# Shaping an antibody interface against a FeoA-like protein

The starting design is an antibody Fv whose heavy and light chains both rest against the target, the ferrous iron transporter FeoA-like domain-containing protein from Thermofilum. All structures and outcomes here are computed predictions, and none has been tested by experiment.

Target sequence: MSKRTALAYVPPGSIVKVIDVSGGYGSIRRLYEMGIVPGSEVKVVFNSAGPTVLEKNGTRIAIGKGLAMKVIVEVLSHE

Starting design: VH: QVQLQESGPGLVKPSQTLSLTCSFSGFSFSTDIVSVGWIRQPSGKGLEWLAYIWSQGDVNYNPSLKSRLTISKDTSKNQVSLKITSVTAADTAVYFCARKDSGTAAYWGQGTLVTVSS VL: DIQMTQSTSSLSASVGDRVTITCRASQRISNYLAWYQQKPGKAVKLLIYYASSLASGVPSRFSGSGSGTDYTLTISSLQQEDFATYFCQQYFLGLRTFGQGTKLEIK

Here is the predicted structure of the unmutated complex.
């Protein structure tokens, strides 16, 4: 059983699968517009201070810590 | 092994508050990041989503019903409760508890009938 | 709000038939579409998510297809245990609405 966590806690270098988004409709809409949707896979590039930075298909996406707390993920691998 | 069981009053008078409790097993709100909530089905009609609550405390309500709904959790008891205020005959339905997985209701309880009648 | 329409409320079929149930959304839902099976006395069962992905433990005779606003559940060879009511549900942008259901009955 894969353990789920909030994106805000995932160490850099991890590849994650987005499982769900726990926030309100405004947060959900913002995340979906950036391609952060259930079923998508992204790499965590930075996640130590300030925003969480993700990479998807060569494109970097920055999201604030508050929003990253709302993204529920499953860690697939770590590099 | 995931199981959900609804408990409700059976009969509620109009204008009163309907209270429902879902007890679940096979996962834990204290150790898992999951969402549990409520879906209802009026007799001979379709399904209507009501609310979900996440183990970390976030809630999502059906916007059309939000003003009458309150969802809450008891983490130590693995229970989720729903209150619906100011009920009418339109609130008569079978109420299902469900666990959400990847945006969908992956596990359902058997349902409990609540009738609103004078 | 996004309305989900299942144009057929009741469908008759025989064991062995190929059955198709349709569902239409009032706007594009980007494949955030699930199918559920409901039988009296049993828990509702998730069959299909993300329009075409088979849920765990669901027989391979079930399949989902479609895109945009038009979605289809197909049962390739109907079995006795498949007589039930089938609901579609959209979950685009975290909102959730169900179709009114299609009851599949023995012919």
């Amino acid at each position: 059983m894969s353990k789920r966590t909030a994106l805000a806690y995932v160490p850099p270098g991890s590849i994650v699968k987005v499982i769900d988004v726990s926030g309100g409709y405004g947060s959900i809409r913002r995340l979906y517009e950036m391609g952060i949707v259930p079923g998508s896979e992204v790499k965590v590039v930075f996640n130590s201070a300030g925003p969480t930075v993700l990479e998807k298909n060569g494109t970097r996406i920055a999201i604030g810590k508050g929003l990253a707390m709302k993204v529920i993920v499953e860690v697939l691998s770590h590099e | 092994q995931v199981q959900l069981q609804e408990s409700g009053p059976g009969l509620v008078k109009p204008s009163q508050t309907l209270s429902l409790t879902c007890s679940f097993s096979g996962f834990s709100f204290s150790t898992d990041i999951v969402s549990v909530g409520w879906i209802r089905q009026p007799s001979g009609k379709g399904l209507e989503w009501l609310a979900y609550i996440w183990s970390q405390g976030d809630v999502n309500y059906n916007p059309s019903l939000k003003s009458r709904l309150t969802i809450s959790k008891d983490t130590s008891k693995n229970q989720v409760s729903l209150k619906i205020t100011s009920v009418t005959a339109a609130d008569t339905a079978v109420y299902f508890c469900a666990r959400k997985d990847s945006g969908t209701a992956a596990y359902w309880g058997q349902g409990t009938l609540v009738t609103v009648s004078s | 709000d996004i309305q989900m329409t299942q144009s057929t409320s009741s469908l008759s079929a025989s064991v062995g038939d190929r059955v198709t149930i349709t569902c239409r959304a009032s706007q594009r839902i980007s494949n955030y579409l699930a199918w559920y099976q409901q039988k009296p006395g049993k828990a509702v069962k998730l069959l299909i998510y993300y329009a075409s992905s088979l849920a765990s433990g669901v027989p391979s005779r079930f399949s989902g297809s479609g895109s945009g606003t038009d979605y289809t559940l197909t049962i390739s060879s109907l079995q006795q245990e498949d007589f039930a009511t089938y609901f579609c549900q959209q979950y685009f942008l975290g909102l959730r609405t169900f179709g009114q259901g299609t009851k599949l009955e023995i012919k």

Residues are numbered sequentially along each chain. The heavy chain covers the target strands carrying Asp20 and Ile72 and the loop at Ser22, forming salt bridges with target Arg4, Asp20 and Lys70. The light chain lies against the target helix bearing Tyr25 and Tyr32.

Each design is compared with the baseline, the best design so far, and its replacements carry forward only if it becomes the new baseline.

## The target's Asp20 strand and tyrosine-bearing helix

What does heavy Gly103His do in CDR-H3? It is expected to hurt. Glycine hydrogen-bonds through its backbone to target Asp20, whereas the histidine design has no reliable placement. The rigid, polar ring may be awkward to accommodate here.

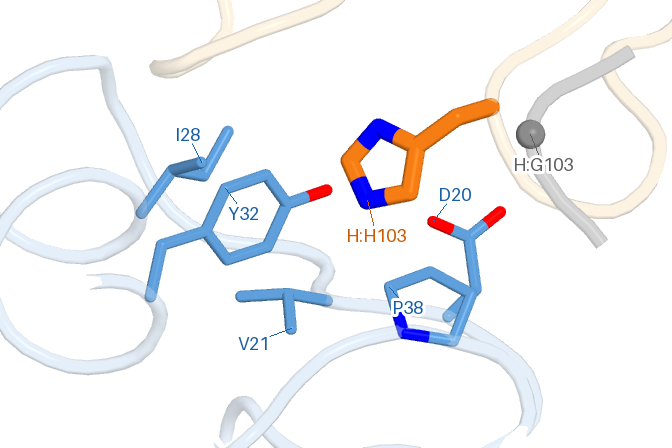
Heavy Gly103His near target Asp20 and Pro38, with the old residue gray, the new one orange and target residues blue. The close-ups each come from a single predicted structure, whose polar contacts are dashed; some don't hold up in repeat predictions, and the text doesn't count them.

How does light Leu93Thr fare in CDR-L3? The modelled interface deteriorates. Leucine lies against target Tyr32, and with threonine the pose becomes uncertain. A shorter, more polar side chain probably covers that aromatic surface less well.

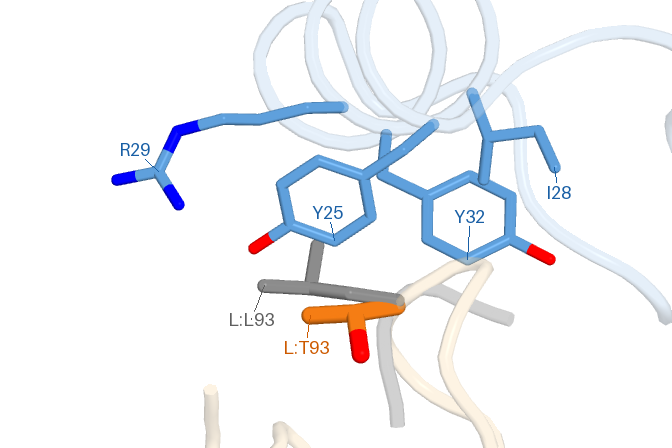
Light Leu93Thr beside target Tyr25, Ile28 and Tyr32.

What follows from heavy Asp58Tyr + light Leu95Asn, in CDR-H2 and CDR-L3? This is a far poorer predicted binder, with no dependable pose. The aspartate hydrogen-bonds to target Ser22 and pairs with target Lys70, while the leucine touches target Tyr25. Losing the charge, the hydrophobic contact or both could be responsible.

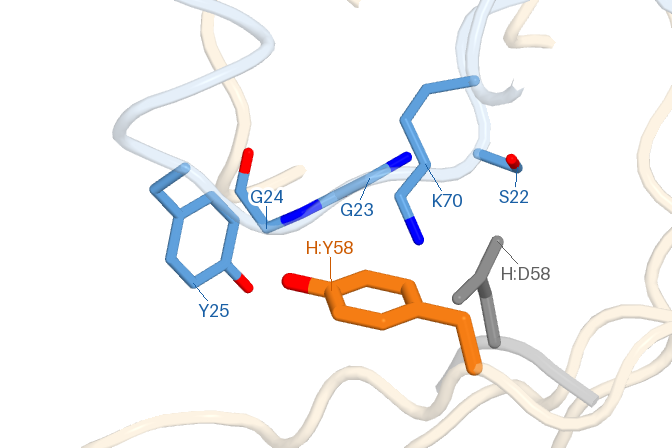
Heavy Asp58Tyr, laid onto the earlier design's pose, near target Ser22 and Lys70.

## The edge around target Arg4

What happens with heavy Ile33Val in CDR-H1? The modelled interface improves, and this becomes the baseline. Isoleucine contacts target Thr5 and Ile72; valine keeps Ile72 and meets target Arg4 instead of Thr5. The smaller branched side chain may settle more comfortably here.

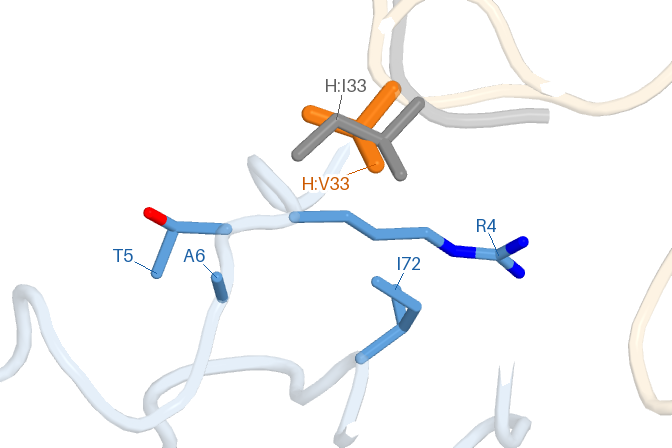
Heavy Ile33Val among target Arg4, Thr5 and Ile72.

And heavy Asp101Glu + heavy Ser102Arg in CDR-H3? The pair is expected to help and joins the baseline. The longer glutamate preserves the salt bridge to target Arg4. Where serine only grazes the target, arginine rests on target Ile19, although it also brings positive charge close to Arg4. Extra reach or packing may outweigh that repulsion, but neither replacement can be credited alone.

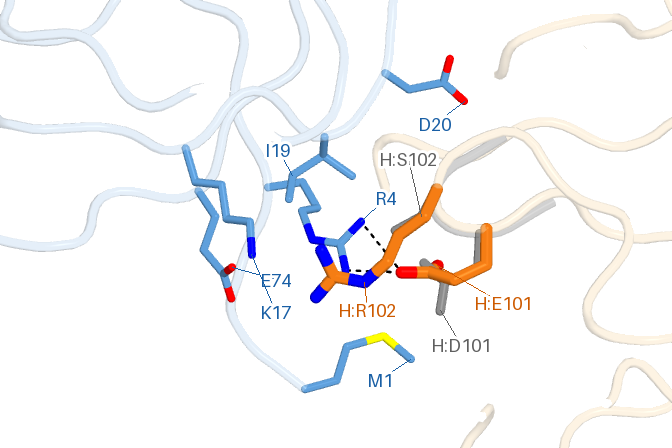
Heavy Asp101Glu + heavy Ser102Arg near target Arg4, Ile19 and Asp20.

## CDR-L3 and CDR-H3

How does light Leu93Gly affect the design? It is expected to hurt greatly. Glycine removes the side chain that meets target Tyr32, and the complex cannot be placed with confidence. Lost hydrophobic packing and a looser loop are both plausible causes.

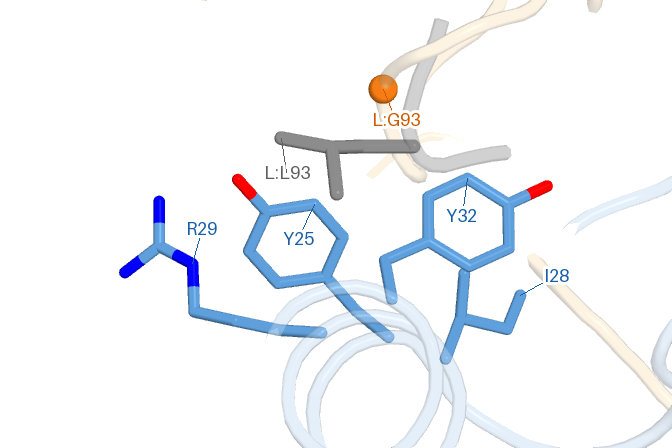
Light Leu93Gly facing target Tyr25 and Tyr32.

What about heavy Arg99Lys, at the base of CDR-H3? Predicted binding is about the same, so the baseline stays. Arginine only brushes target Met1, and lysine makes no consistent target contact. Keeping the charge at such a peripheral position seems to disturb little.

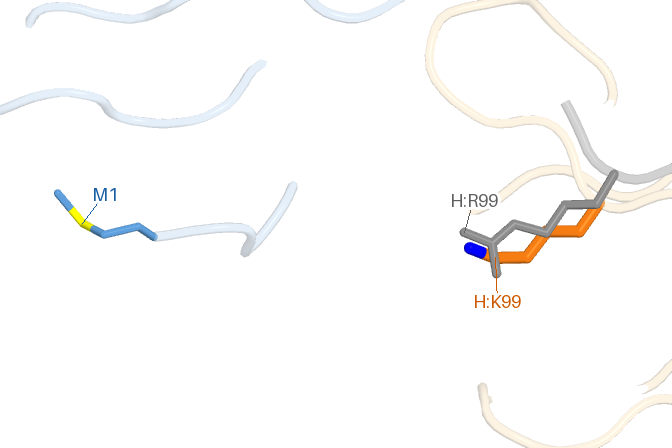
Heavy Arg99Lys shown with target Met1.

What does heavy Gly103Met bring? The modelled interface is about as good as before, and glycine is retained. Methionine keeps the backbone hydrogen bond to target Asp20 and lies against target Asp20 and Pro38, while heavy Pro63 gains contact with target Tyr25. A flexible side chain evidently can fit here, though the added contacts give no clear advantage.

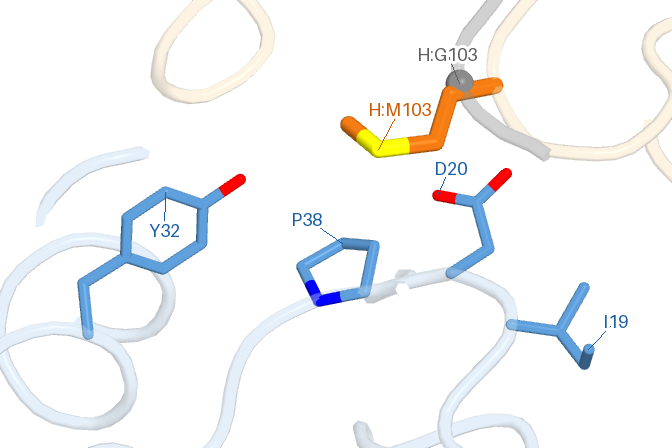
Heavy Gly103Met near target Asp20 and Pro38.

## Target Asp20 to Ser22 and the flanking surfaces

How does heavy Asp58Lys + light Tyr32Val, in CDR-H2 and CDR-L1, turn out? The modelled interface deteriorates sharply, leaving the pose uncertain. In the baseline, the aspartate engages target Ser22 and Lys70, and the tyrosine touches target Pro38 and hydrogen-bonds to its backbone. Lysine could repel target Lys70, and valine has neither ring nor hydroxyl, but their effects cannot be separated.

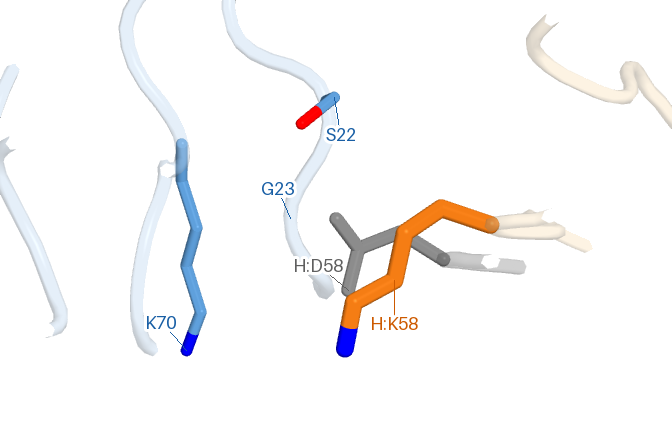
Heavy Asp58Lys beside target Ser22, Gly23 and Lys70.

What is the effect of heavy Lys100Arg in CDR-H3? It gives a better predicted binder and a new baseline. Arginine keeps lysine's salt bridge to target Asp20 and adds a hydrogen bond to the backbone of target Val21, probably because its broad guanidinium group can reach both.

Other contacts shift too. Heavy Asn60 gains a hydrogen bond to the target Ser22 backbone, and light Leu93 takes over from light Leu95 against target Tyr25. Light Tyr32 gains packing against target Tyr32 but loses its hydrogen bond to target Pro38.

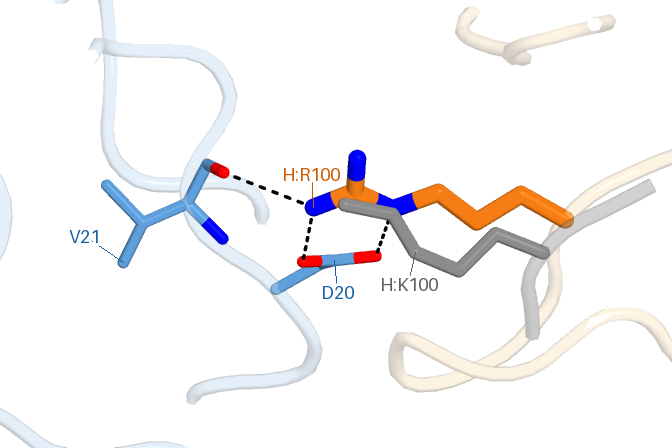
Heavy Lys100Arg next to target Asp20 and Val21.

Where does heavy Trp54Thr, in CDR-H2, leave the design? It is a much poorer predicted binder. Tryptophan spreads across target Asp20, Ser22 and Ile72, and no trustworthy pose emerges with threonine. The small side chain presumably cannot span that surface.

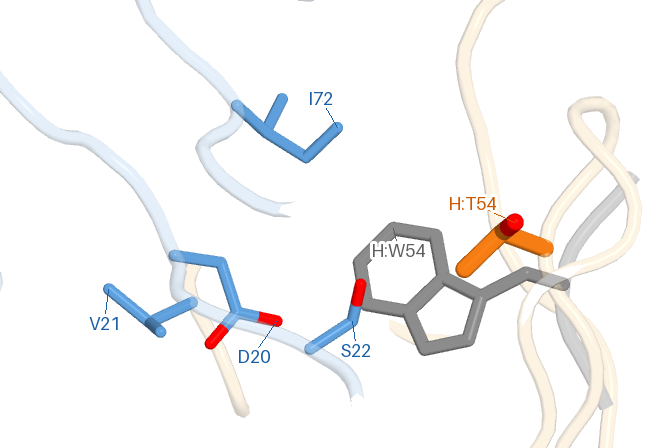
Heavy Trp54Thr over target Asp20, Ser22 and Ile72.

What comes of heavy Val33Tyr in CDR-H1? This replacement is expected to hurt. Tyrosine keeps valine's contacts with target Arg4 and Ile72 and extends to target Thr5, Ala6 and Tyr9. Those contacts do not explain the result, though a compact side chain may simply suit this edge better.

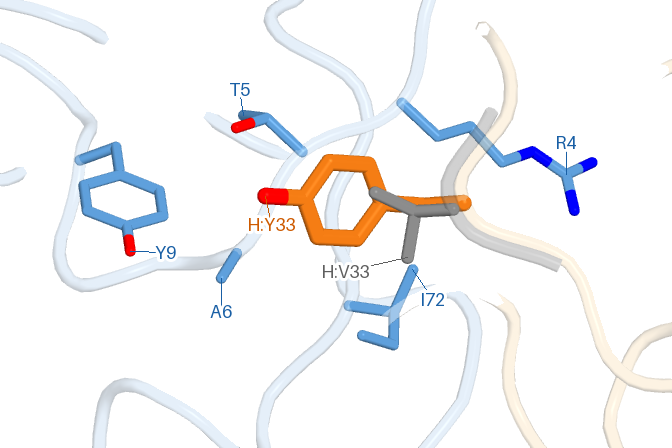
Heavy Val33Tyr among target Arg4, Thr5, Ala6, Tyr9 and Ile72.

How does heavy Trp54Asn compare with the baseline? The modelled interface deteriorates severely. The ring covering target Asp20, Ser22 and Ile72 is gone, and the placement is unreliable. Like threonine, asparagine offers hydrogen-bonding groups, which appear to be no substitute for a broad, flat surface.

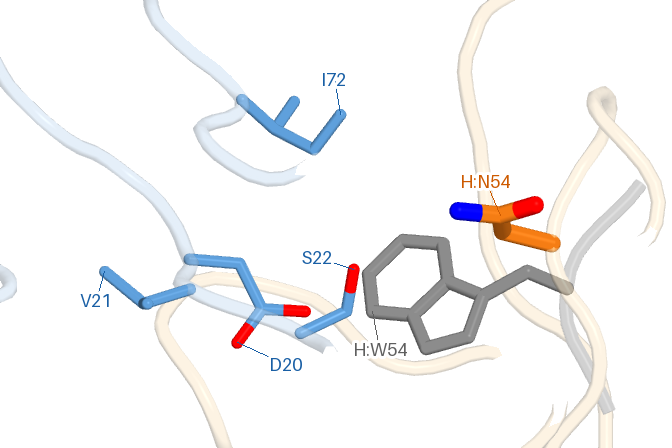
Heavy Trp54Asn with target Asp20, Ser22 and Ile72.

## The light-chain loops and the charges of CDR-H3

What does light Leu93Ile do in CDR-L3? It makes a far poorer predicted binder. Leucine now touches both target Tyr25 and Tyr32, while the isoleucine design finds no convincing pose. Their size and hydrophobicity are similar, so shape probably matters: isoleucine, like threonine, branches next to the backbone.

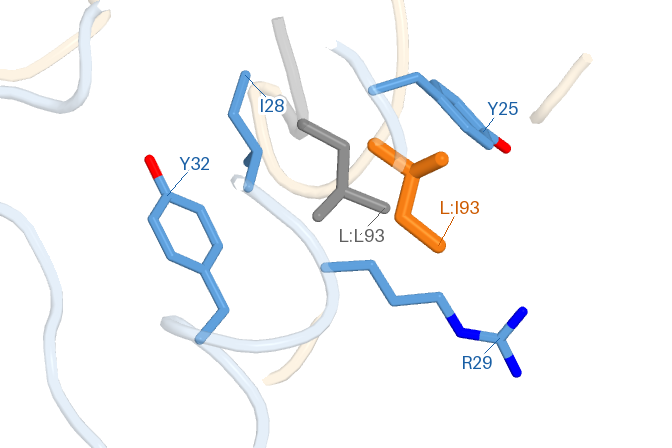
Light Leu93Ile beside target Tyr25, Ile28, Arg29 and Tyr32.

What happens with heavy Arg102Asp? It is expected to hurt substantially. Aspartate turns the like-charge approach to target Arg4 into a salt bridge and touches target Ile19. Light Phe92 also gains a backbone hydrogen bond to target Tyr32, and light Arg96 a salt bridge to target Asp20.

However, heavy Glu101 loses its bridge to target Arg4, heavy Arg100 its bond to target Val21, and light Tyr32 its packing against target Tyr32. The neighboring acids may compete for Arg4, so an attractive local pairing could unsettle the wider network.

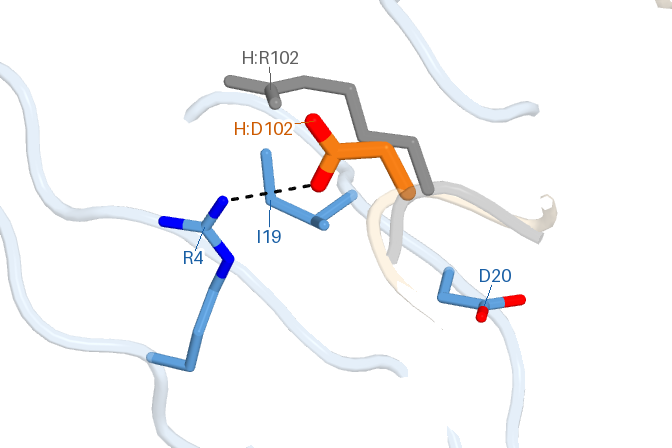
Heavy Arg102Asp near target Arg4, Ile19 and Asp20.

How does heavy Arg100Tyr fare? The modelled interface deteriorates greatly. Arginine holds target Asp20 and the Val21 backbone, whereas tyrosine makes no lasting target contact. Heavy Asn60 loses its bond to target Ser22, and light Tyr32 trades packing against target Tyr32 for a hydrogen bond to the target Pro38 backbone. Since lysine also pairs with Asp20, the missing positive charge is a likely cause.

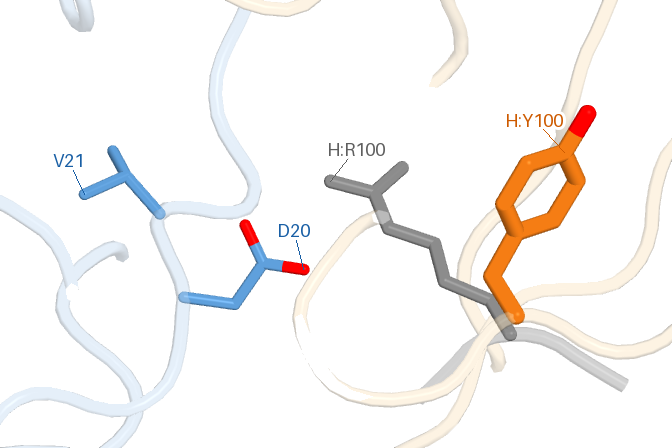
Heavy Arg100Tyr beside target Asp20 and Val21.

What does light Tyr32Trp do in CDR-L1? Predicted binding hardly changes, and tyrosine stays. Either ring lies against target Tyr32 and Pro38, suggesting that both supply enough aromatic surface.

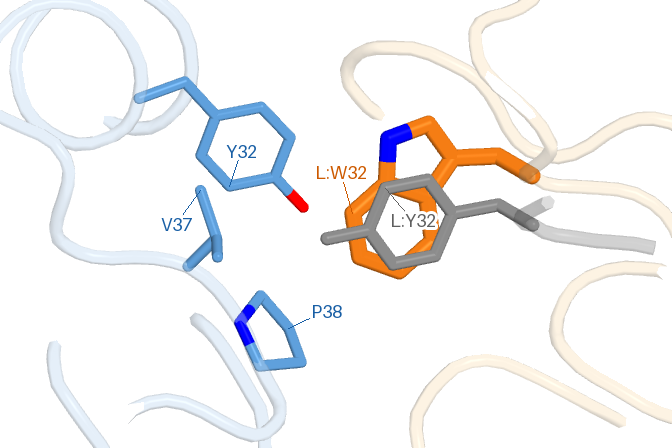
Light Tyr32Trp near target Tyr32, Val37 and Pro38.

## The whole interface

The best design carries heavy Ile33Val + Lys100Arg + Asp101Glu + Ser102Arg, with the light chain unchanged. It is a far better predicted binder than the starting design, and its interface is modelled with confidence.

Final design: VH: QVQLQESGPGLVKPSQTLSLTCSFSGFSFSTDVVSVGWIRQPSGKGLEWLAYIWSQGDVNYNPSLKSRLTISKDTSKNQVSLKITSVTAADTAVYFCARRERGTAAYWGQGTLVTVSS VL: DIQMTQSTSSLSASVGDRVTITCRASQRISNYLAWYQQKPGKAVKLLIYYASSLASGVPSRFSGSGSGTDYTLTISSLQQEDFATYFCQQYFLGLRTFGQGTKLEIK

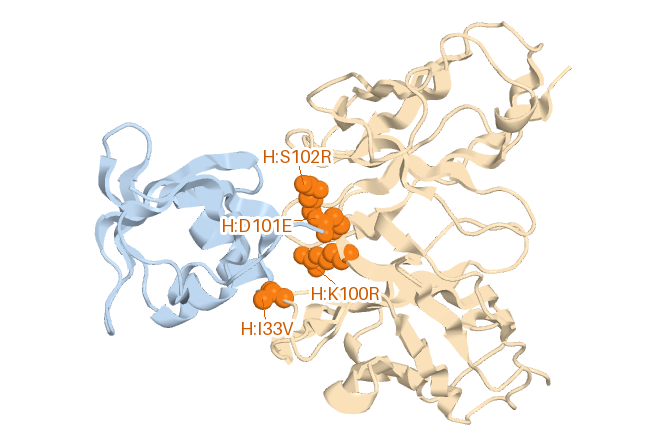
The final complex, with the target pale blue, the binder pale orange and side chains that differ from the start as orange spheres.

The predictions favor a broad aromatic side chain at heavy 54, where tryptophan covers target Asp20, Ser22 and Ile72, surrounded by complementary charges. Heavy Arg100 engages target Asp20 and the Val21 backbone, heavy Asp58 meets target Ser22 and Lys70, and heavy Glu101 pairs with target Arg4. The evidence for those acids is less direct, since each is replaced only alongside another residue.

At the flanks, the predictions favor compact valine at heavy 33, leucine at light 93 against the target's helical tyrosines, and tyrosine or tryptophan at light 32. Heavy 99 tolerates lysine, and heavy 103 methionine.

They argue against small polar residues at heavy 54, tyrosine at heavy 33 or 100, aspartate at heavy 102, histidine at heavy 103, and glycine or β-branched residues at light 93. Extra contacts alone are a poor guide: the favored side chains fit their own patch of target while preserving the salt bridges around it.